Target, an antibiotic biosynthesis monooxygenase family protein from bacteria: MFIAVYEFDVKEGRESAFRAAWVEVTEAIYAQCGSLGSRLHSTNRPNIFVGYAQWPSRAQWEKDHVLLGEGYERARATMRDCLVSSKTIHELEVCDDYLQSEAAER

Starting nanobody, numbered sequentially along its chain: EVQLVESGGGLVQPGGSLRLSCAASGYTLSRLVNGWYRQAPGKGREFVAAINSSGGTVYADSVKGRFTISRDNSKNTVYLQMNSLRAEDTAVYYCAAYYPYFPEYDYWGQGTQVTVSS

Predicted starting complex, target first:
């Protein structure tokens, strides 16, 4: 199982718009691209968010997926307009997995 | 190094046409989603059109039927044919190339100005 971790530096005052757009983007990716789902995390800095994305493999994450529809493209553009910057900060392969269902549901 | 360079902008009368070009270097366009976005003064960047690796297209409702996105892989170039131009189409037009899941793969050109004025 492959994990991508992203850091998002969000423009001050655009946090709510960013989060709403992120949800729309993430839902489309999950529905159409074989993602195993994602989480968005606040941090101890109000403008910095961390995204966690699960994929079956690195190859599936890197694949040239066809993402499709004006709704997705608008949401992606809105999300981008809310950002100062973003980057992939970690690319991980799960080697040992002891997550419990109660922790994963929180 | 990935570079995107737009050209073809200019001043045009309402009802006129322009063709924008976006030349790419440093990667093969056929592997990414290619898009056109626009930004009018004092507004956020607005989606215009996108073309995927399979040739599928999507358009903003405001340009559907008037604008056509296309790609020439032999020239590593993306085009936006803009017909029946209106004053509301006045903006800086940006070419983009991206994967949906890689925030670092968000490549943008510097933009080309399109002005629709009588």
């Amino acid at each position: 199982m492959f994990i991508a971790v992203y850091e998002f530096d969000v423009k001050e005052g655009r946090e709510s718009a960013f989060r709403a757009a992120w949800v729309e983007v993430t839902e489309a990716i999950y529905a159409q691209c074989g993602s195993l789902g994602s989480r968005l995390h606040s941090t101890n800095r109000p403008n910095i968010f961390v995204g966690y994305a699960q994929w079956p493999s690195r190859a599936q994450w890197e694949k040239d997926h066809v993402l499709l529809g004006e709704g997705y493209e608008r949401a992606r553009a809105t999300m981008r307009d809310c950002l100062v910057s973003s980057k992939t900060i970690h690319e991980l392969e799960v080697c040992d997995d002891y997550l419990q269902s109660e922790a994963a549901e929180r | 190094e990935v570079q995107l360079v737009e050209s073809g902008g200019g001043l045009v009368q309402p009802g006129g046409s322009l063709r924008l070009s976006c030349a790419a270097s440093g990667y093969t366009l056929s592997r990414l989603v290619n898009g056109w976005y626009r930004q009018a003064p004092g507004k956020g960047r607005e989606f215009v059109a996108a073309i995927n690796s399979s040739g599928g297209t999507v358009y903003a409702d405001s340009v559907k039927g008037r604008f056509t996105i296309s790609r020439d892989n032999s020239k590593n170039t993306v085009y936006l044919q803009m017909n029946s131009l209106r004053a509301e189409d006045t903006a800086v037009y940006y070419c983009a190339a991206y994967y949906p899941y890689f925030p670092e793969y968000d490549y943008w050109g510097q933009g080309t100005q399109v002005t629709v004025s009588s």

Every structure and binding outcome here comes from computation rather than experiment.

## Step 1: positions 53 and 101

Is S53->T/Y101->P in the binder harmful or helpful to the complex?

Prediction: Neither; roughly neutral. In CDR2, T53 keeps serine's hydrogen bond to target D64 and adds packing there. In CDR3, Y101 lies against target I29, C33, W55 and H65, whereas the smaller proline touches W61 and H65. Its backbone still bonds to target Y6 and now also to W61, while binder Y99 gains hydrogen bonds to the backbone of target E62 and K63. Gains and losses may cancel. The starting sequence remains the working design.

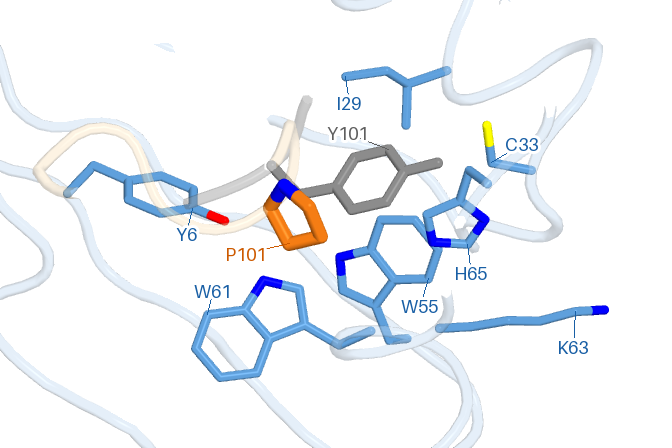
Y101->P near target Y6, I29, W55, W61 and H65, with the old side chain gray, the new one orange and target residues blue. In every panel, a dashed line is a polar contact in that particular model; some don't hold up in repeat predictions, and the text doesn't count them.

## Step 2: position 50

Suppose A50->H is introduced into the binder. What happens to binding?

Prediction: It probably weakens sharply. This CDR2 alanine only grazes target E73, and with histidine the complex cannot be modelled reliably. A ring may need more room than the site offers. The alanine stays.

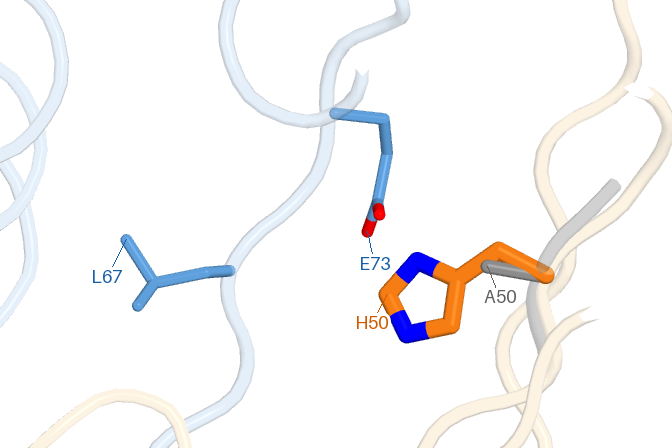
A50->H beside target L67 and E73.

## Step 3: positions 50 and 100

Does A50->Q/P100->F disrupt association with the target?

Prediction: Yes, severely. Binder A50 lightly touches target E73, and P100 in CDR3 brushes I29 and Y72. Both replacements add bulk, and no dependable binding arrangement emerges. Step 2 casts suspicion on position 50, but the effects cannot be separated. Both are dropped.

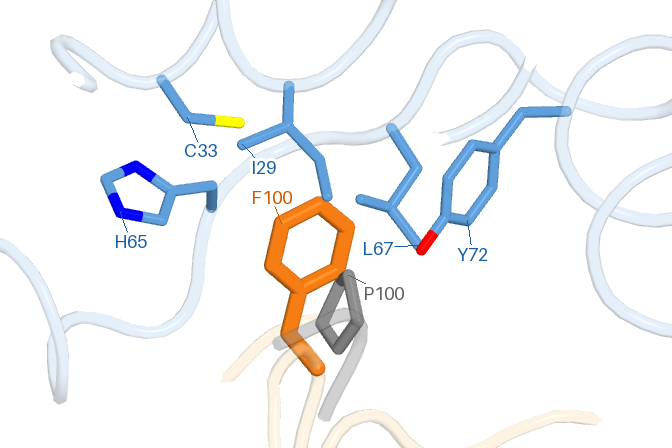
P100->F among target I29, H65, L67 and Y72.

## Step 4: positions 54 and 59

Does S54->G/Y59->R help or harm the complex?

Prediction: Neither, to any clear degree. In CDR2, position 54 has no lasting target contact as serine or glycine, and position 59 only skims target E70 as tyrosine or arginine. The added positive charge forms no salt bridge. The working design is unchanged.

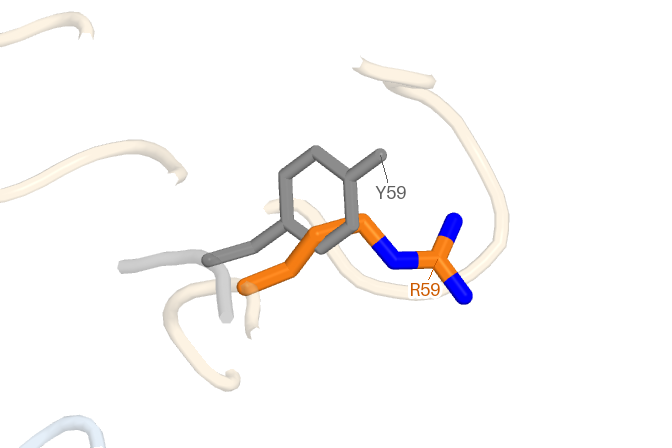
Y59->R, with no target residue near enough to draw.

## Step 5: positions 98 and 103

What happens to binding if the binder carries Y98->S/P103->N?

Prediction: It probably weakens. In CDR3, Y98 hydrogen-bonds to target E73 and packs against R76, while P103 rests on Y6, S86 and K87. The variant's placement is uncertain. Serine lacks tyrosine's reach and asparagine lacks proline's rigidity, so either could be responsible. Neither is kept.

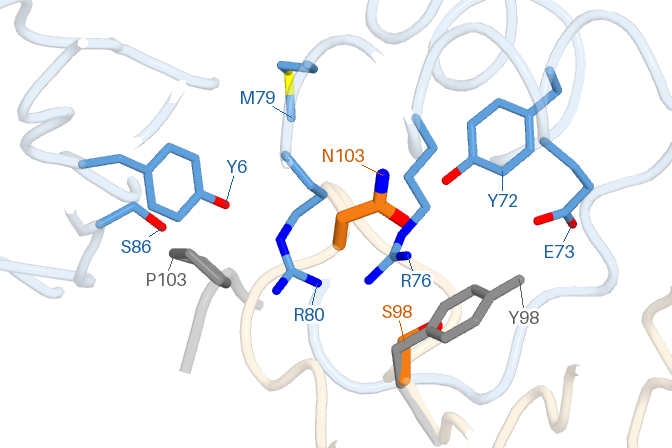
P103->N and Y98->S laid onto the earlier design's pose, near target Y6, E73, R76 and S86.

## Step 6: positions 30 and 98

Does S30->R/Y98->L disturb the binder's association with the target?

Prediction: Yes, association is weakened, and the model settles on no clear arrangement. S30 in CDR1 has no steady contact to lose. Leucine at 98 is hydrophobic but cannot reproduce tyrosine's hydrogen bond to target E73, which makes it the likelier cause. The pair is set aside.

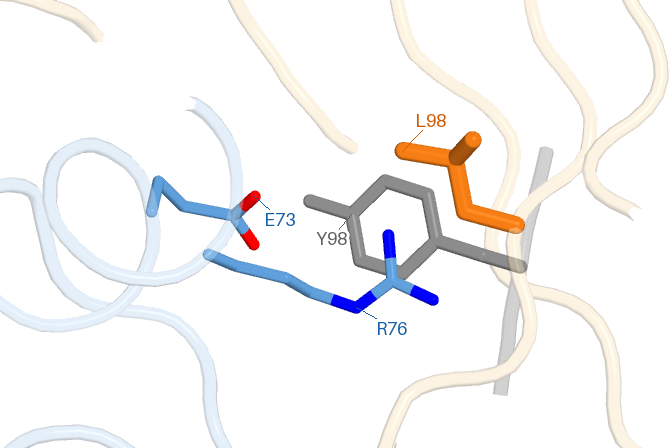
Y98->L beside target E73 and R76.

## Step 7: positions 50 and 102

Is A50->K/F102->W harmful or helpful to the complex?

Prediction: Harmful. Binder F102, in CDR3, packs against target W61 and E62, and tryptophan enlarges that ring. Lysine at 50 could in principle pair with target E73, yet no reliable complex forms in the model. Crowding at either position is plausible, and both replacements are discarded.

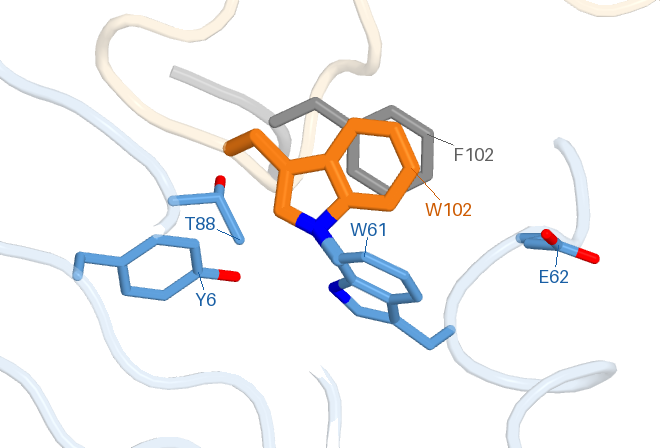
F102->W near target Y6, W61, E62 and T88.

## Step 8: position 32

Suppose L32->N is made in the binder. How does binding respond?

Prediction: Probably little change at all. Neither residue at this CDR1 position holds a steady target contact, which may be why a switch from hydrophobic to polar is tolerated. The working design keeps leucine.

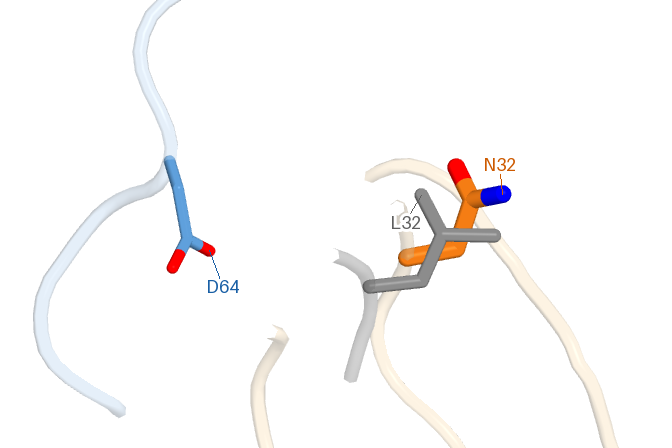
L32->N near target D64.

## Step 9: position 98

Does Y98->R disrupt association with the target?

Prediction: Yes, severely, leaving no trustworthy model of the complex. Arginine might seem a good partner for target E73, but it also brings positive charge beside target R76. Tyrosine bonds to the former and lays an uncharged ring against the latter, and the site appears to favor that combination. Y98 stays.

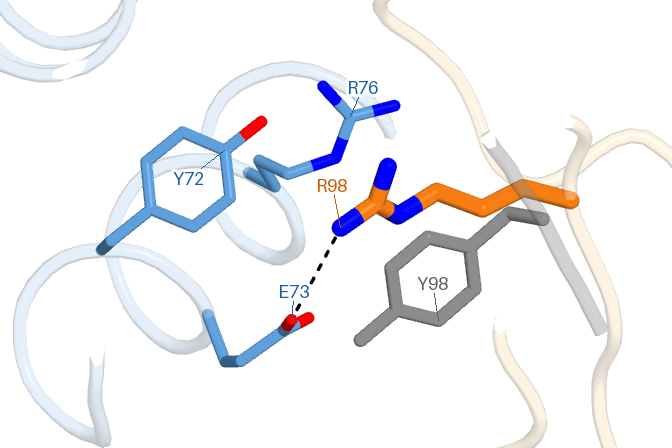
Y98->R beside target Y72, E73 and R76.

## Step 10: positions 100 and 101

Is P100->Y/Y101->T harmful or helpful to the complex?

Prediction: Very helpful. Where proline only brushed the target, binder Y100 packs against L67, L68, Y72 and E73. It hydrogen-bonds to E73 and the L68 backbone, and its own backbone bonds to Y72. The smaller T101 still touches target I29 and H65 but gives up C33, W55 and the backbone bond to Y6.

The contacts suggest that Y100 drives the gain, its ring covering hydrophobic surface while its hydroxyl finds polar partners, though neither replacement is tested alone. Both enter the working design.

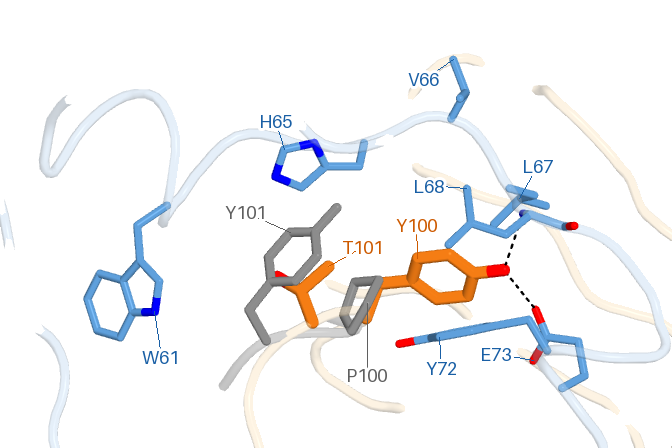
Y101->T and P100->Y near target H65, L67, L68, Y72 and E73.

## Step 11: positions 50 and 58

Suppose A50->Y/V58->H is introduced. What happens to binding?

Prediction: It probably weakens greatly. In the working design, binder A50 grazes target L67 and E73, and V58 in CDR2 packs on L67 and G69. With rings at both positions, the binder has no convincing placement, perhaps because they crowd the target loop around L67. Neither is adopted.

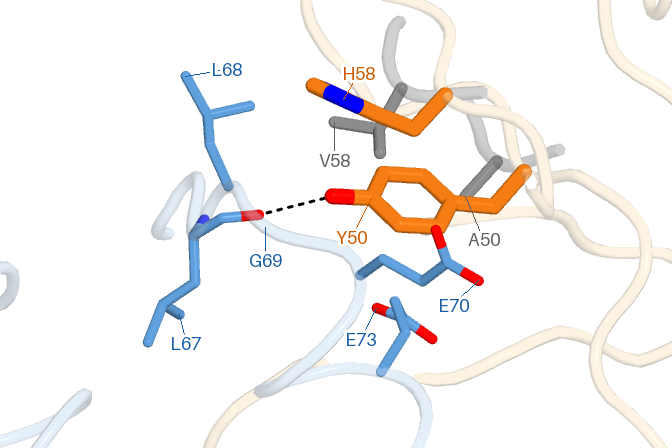
V58->H and A50->Y near target L67, G69, E70 and E73.

## Step 12: position 59

Does Y59->L disrupt association with the target?

Prediction: No, association is promoted. Tyrosine and leucine alike make only glancing contact with target E70, so the contacts do not explain the gain. L59 joins the working design.

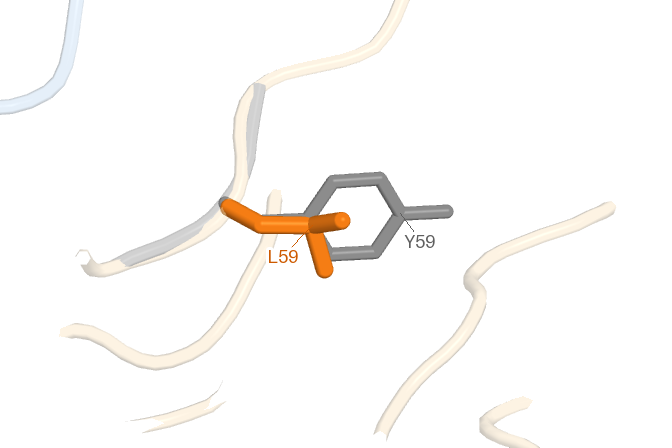
Y59->L, with no target residue close enough to show.

## Step 13: positions 30 and 105

Does S30->R/Y105->F help or harm the complex?

Prediction: Neither; roughly neutral. Binder position 30 loses a faint contact with target D64. In CDR3, F105 skims target R80 as tyrosine does, and also brushes S86. Both positions seem peripheral, which strengthens the suspicion that Y98->L causes the predicted loss in step 6. The working design stands.

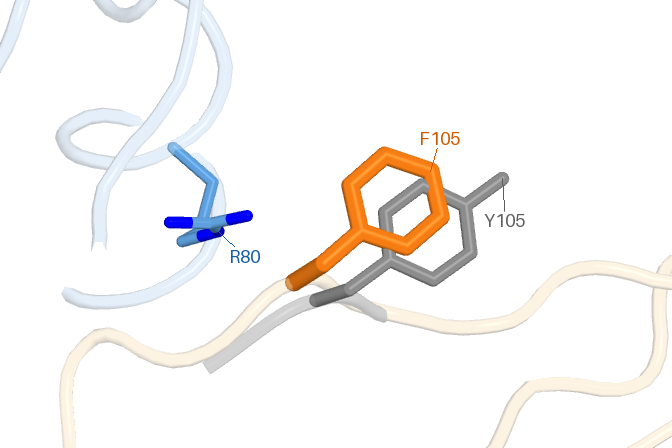
Y105->F beside target R80.

## Step 14: positions 54 and 100

What happens to binding with S54->Y/Y100->R in the binder?

Prediction: It probably weakens sharply. Position 54 merely loses a light touch on target D64. R100, however, abandons tyrosine's contacts with target L67, L68, Y72 and E73, instead packing on I29 and W55 and bonding to the backbone of W61 and K63. Binder T101 loses target I29, and binder P103 loses its packing on F8 and its backbone bond to S86. Arginine appears to vacate a valuable site and unsettle its neighbors. Both replacements are rejected.

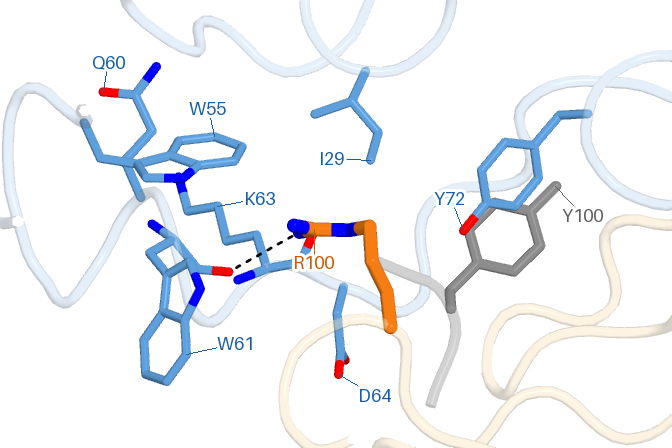
Y100->R among target I29, W55, W61, K63 and Y72.

## Step 15: positions 98 and 100

Does Y98->R/Y100->P disrupt association with the target?

Prediction: Yes, severely, and the complex can no longer be placed with confidence. Both binder tyrosines hydrogen-bond to target E73, with Y98 packing on R76 and Y100 on L67, L68 and Y72. Removing them together plausibly strips the center of the interface, consistent with steps 9 and 10. The tyrosines stay.

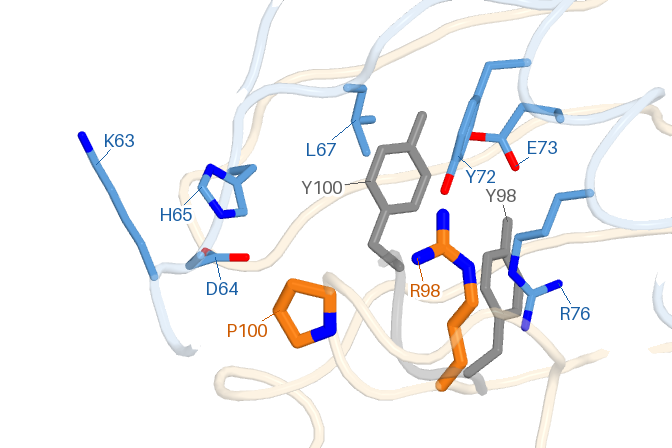
Y100->P and Y98->R laid onto the earlier design's pose, near target L67, Y72, E73 and R76.

## Step 16: positions 98 and 103

Is Y98->E/P103->Q harmful or helpful to the complex?

Prediction: Very harmful, with no reliable arrangement found. Glutamate at 98 could attract target R76, but it puts negative charge near E73, tyrosine's hydrogen-bond partner. Binder P103 now packs on target Y6 and F8 and bonds through its backbone to R80 and S86, a fit that flexible glutamine may loosen. The causes cannot be separated, and neither replacement is kept.

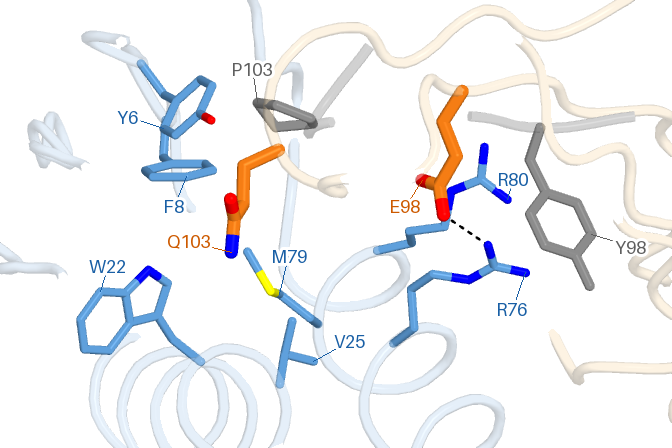
P103->Q and Y98->E near target Y6, F8, R76 and R80.

## Step 17: positions 99 and 101

Suppose Y99->R/T101->F is introduced. What happens to binding?

Prediction: It likely improves. Binder T101 touches only target I29, while F101 packs against I29, C33, W55, W61 and H65 and restores the backbone bond to Y6. An aromatic ring plausibly fills this largely hydrophobic pocket better. Position 99 trades its backbone bond to target R76 for a hydrogen bond to the E62 backbone.

Nearby, binder Y98 gains packing on target E73, Y100 loses its backbone bond to Y72, and P103 exchanges its F8 contact and S86 bond for packing on S86. Binder R45 also comes near the like-charged target R80. The predicted gain belongs to the pair, and both replacements are carried forward.

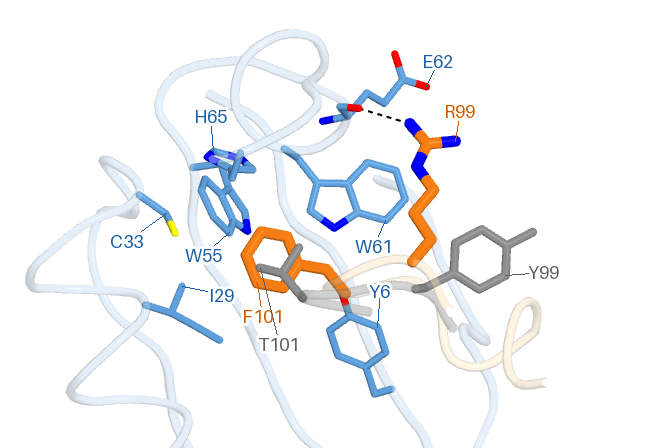
T101->F and Y99->R near target Y6, I29, W55, W61, E62 and H65.

## The resulting design

The best design overall carries Y59->L/Y99->R/P100->Y/Y101->F. Its interface is modelled with confidence, and it is predicted to bind far better than the starting nanobody.

Final sequence: EVQLVESGGGLVQPGGSLRLSCAASGYTLSRLVNGWYRQAPGKGREFVAAINSSGGTVLADSVKGRFTISRDNSKNTVYLQMNSLRAEDTAVYYCAAYRYFFPEYDYWGQGTQVTVSS

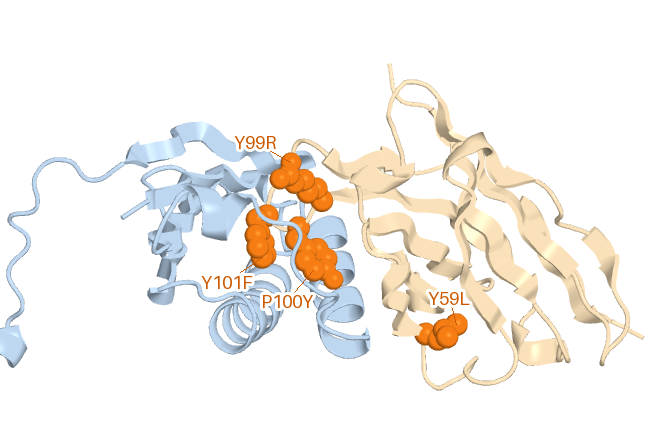
The whole final complex, with the target pale blue, the binder pale orange and side chains that differ from the start as orange spheres.

## What this target wants from a binder

The predictions favor an aromatic-rich CDR3. Tyrosine at binder position 98 bridges target E73 and R76, and tyrosine at 100 covers L67, L68 and Y72 while also bonding to E73. Phenylalanine at 101, introduced alongside R99, suits the pocket of target I29, C33, W55, W61 and H65, although this position tolerates smaller residues.

Around this core, binder F102 packs on target W61 and E62, P103 rests on Y6, S86 and K87, E104 hydrogen-bonds to T88, and D106 forms a salt bridge with R80. Framework residues Y37 and F47 lie against the target helix spanning E70 to A77. Compact side chains at binder positions 50 and 58 fit against target L67, and leucine is favored at 59 for reasons the contacts leave unclear.

The predictions argue against enlarging binder A50, replacing Y98, or trading Y100 for arginine or proline. Changes at F102 and P103 also fare poorly, though only in company with other suspect replacements. A nearby opposite charge alone appears to be a poor reason to introduce a charged side chain.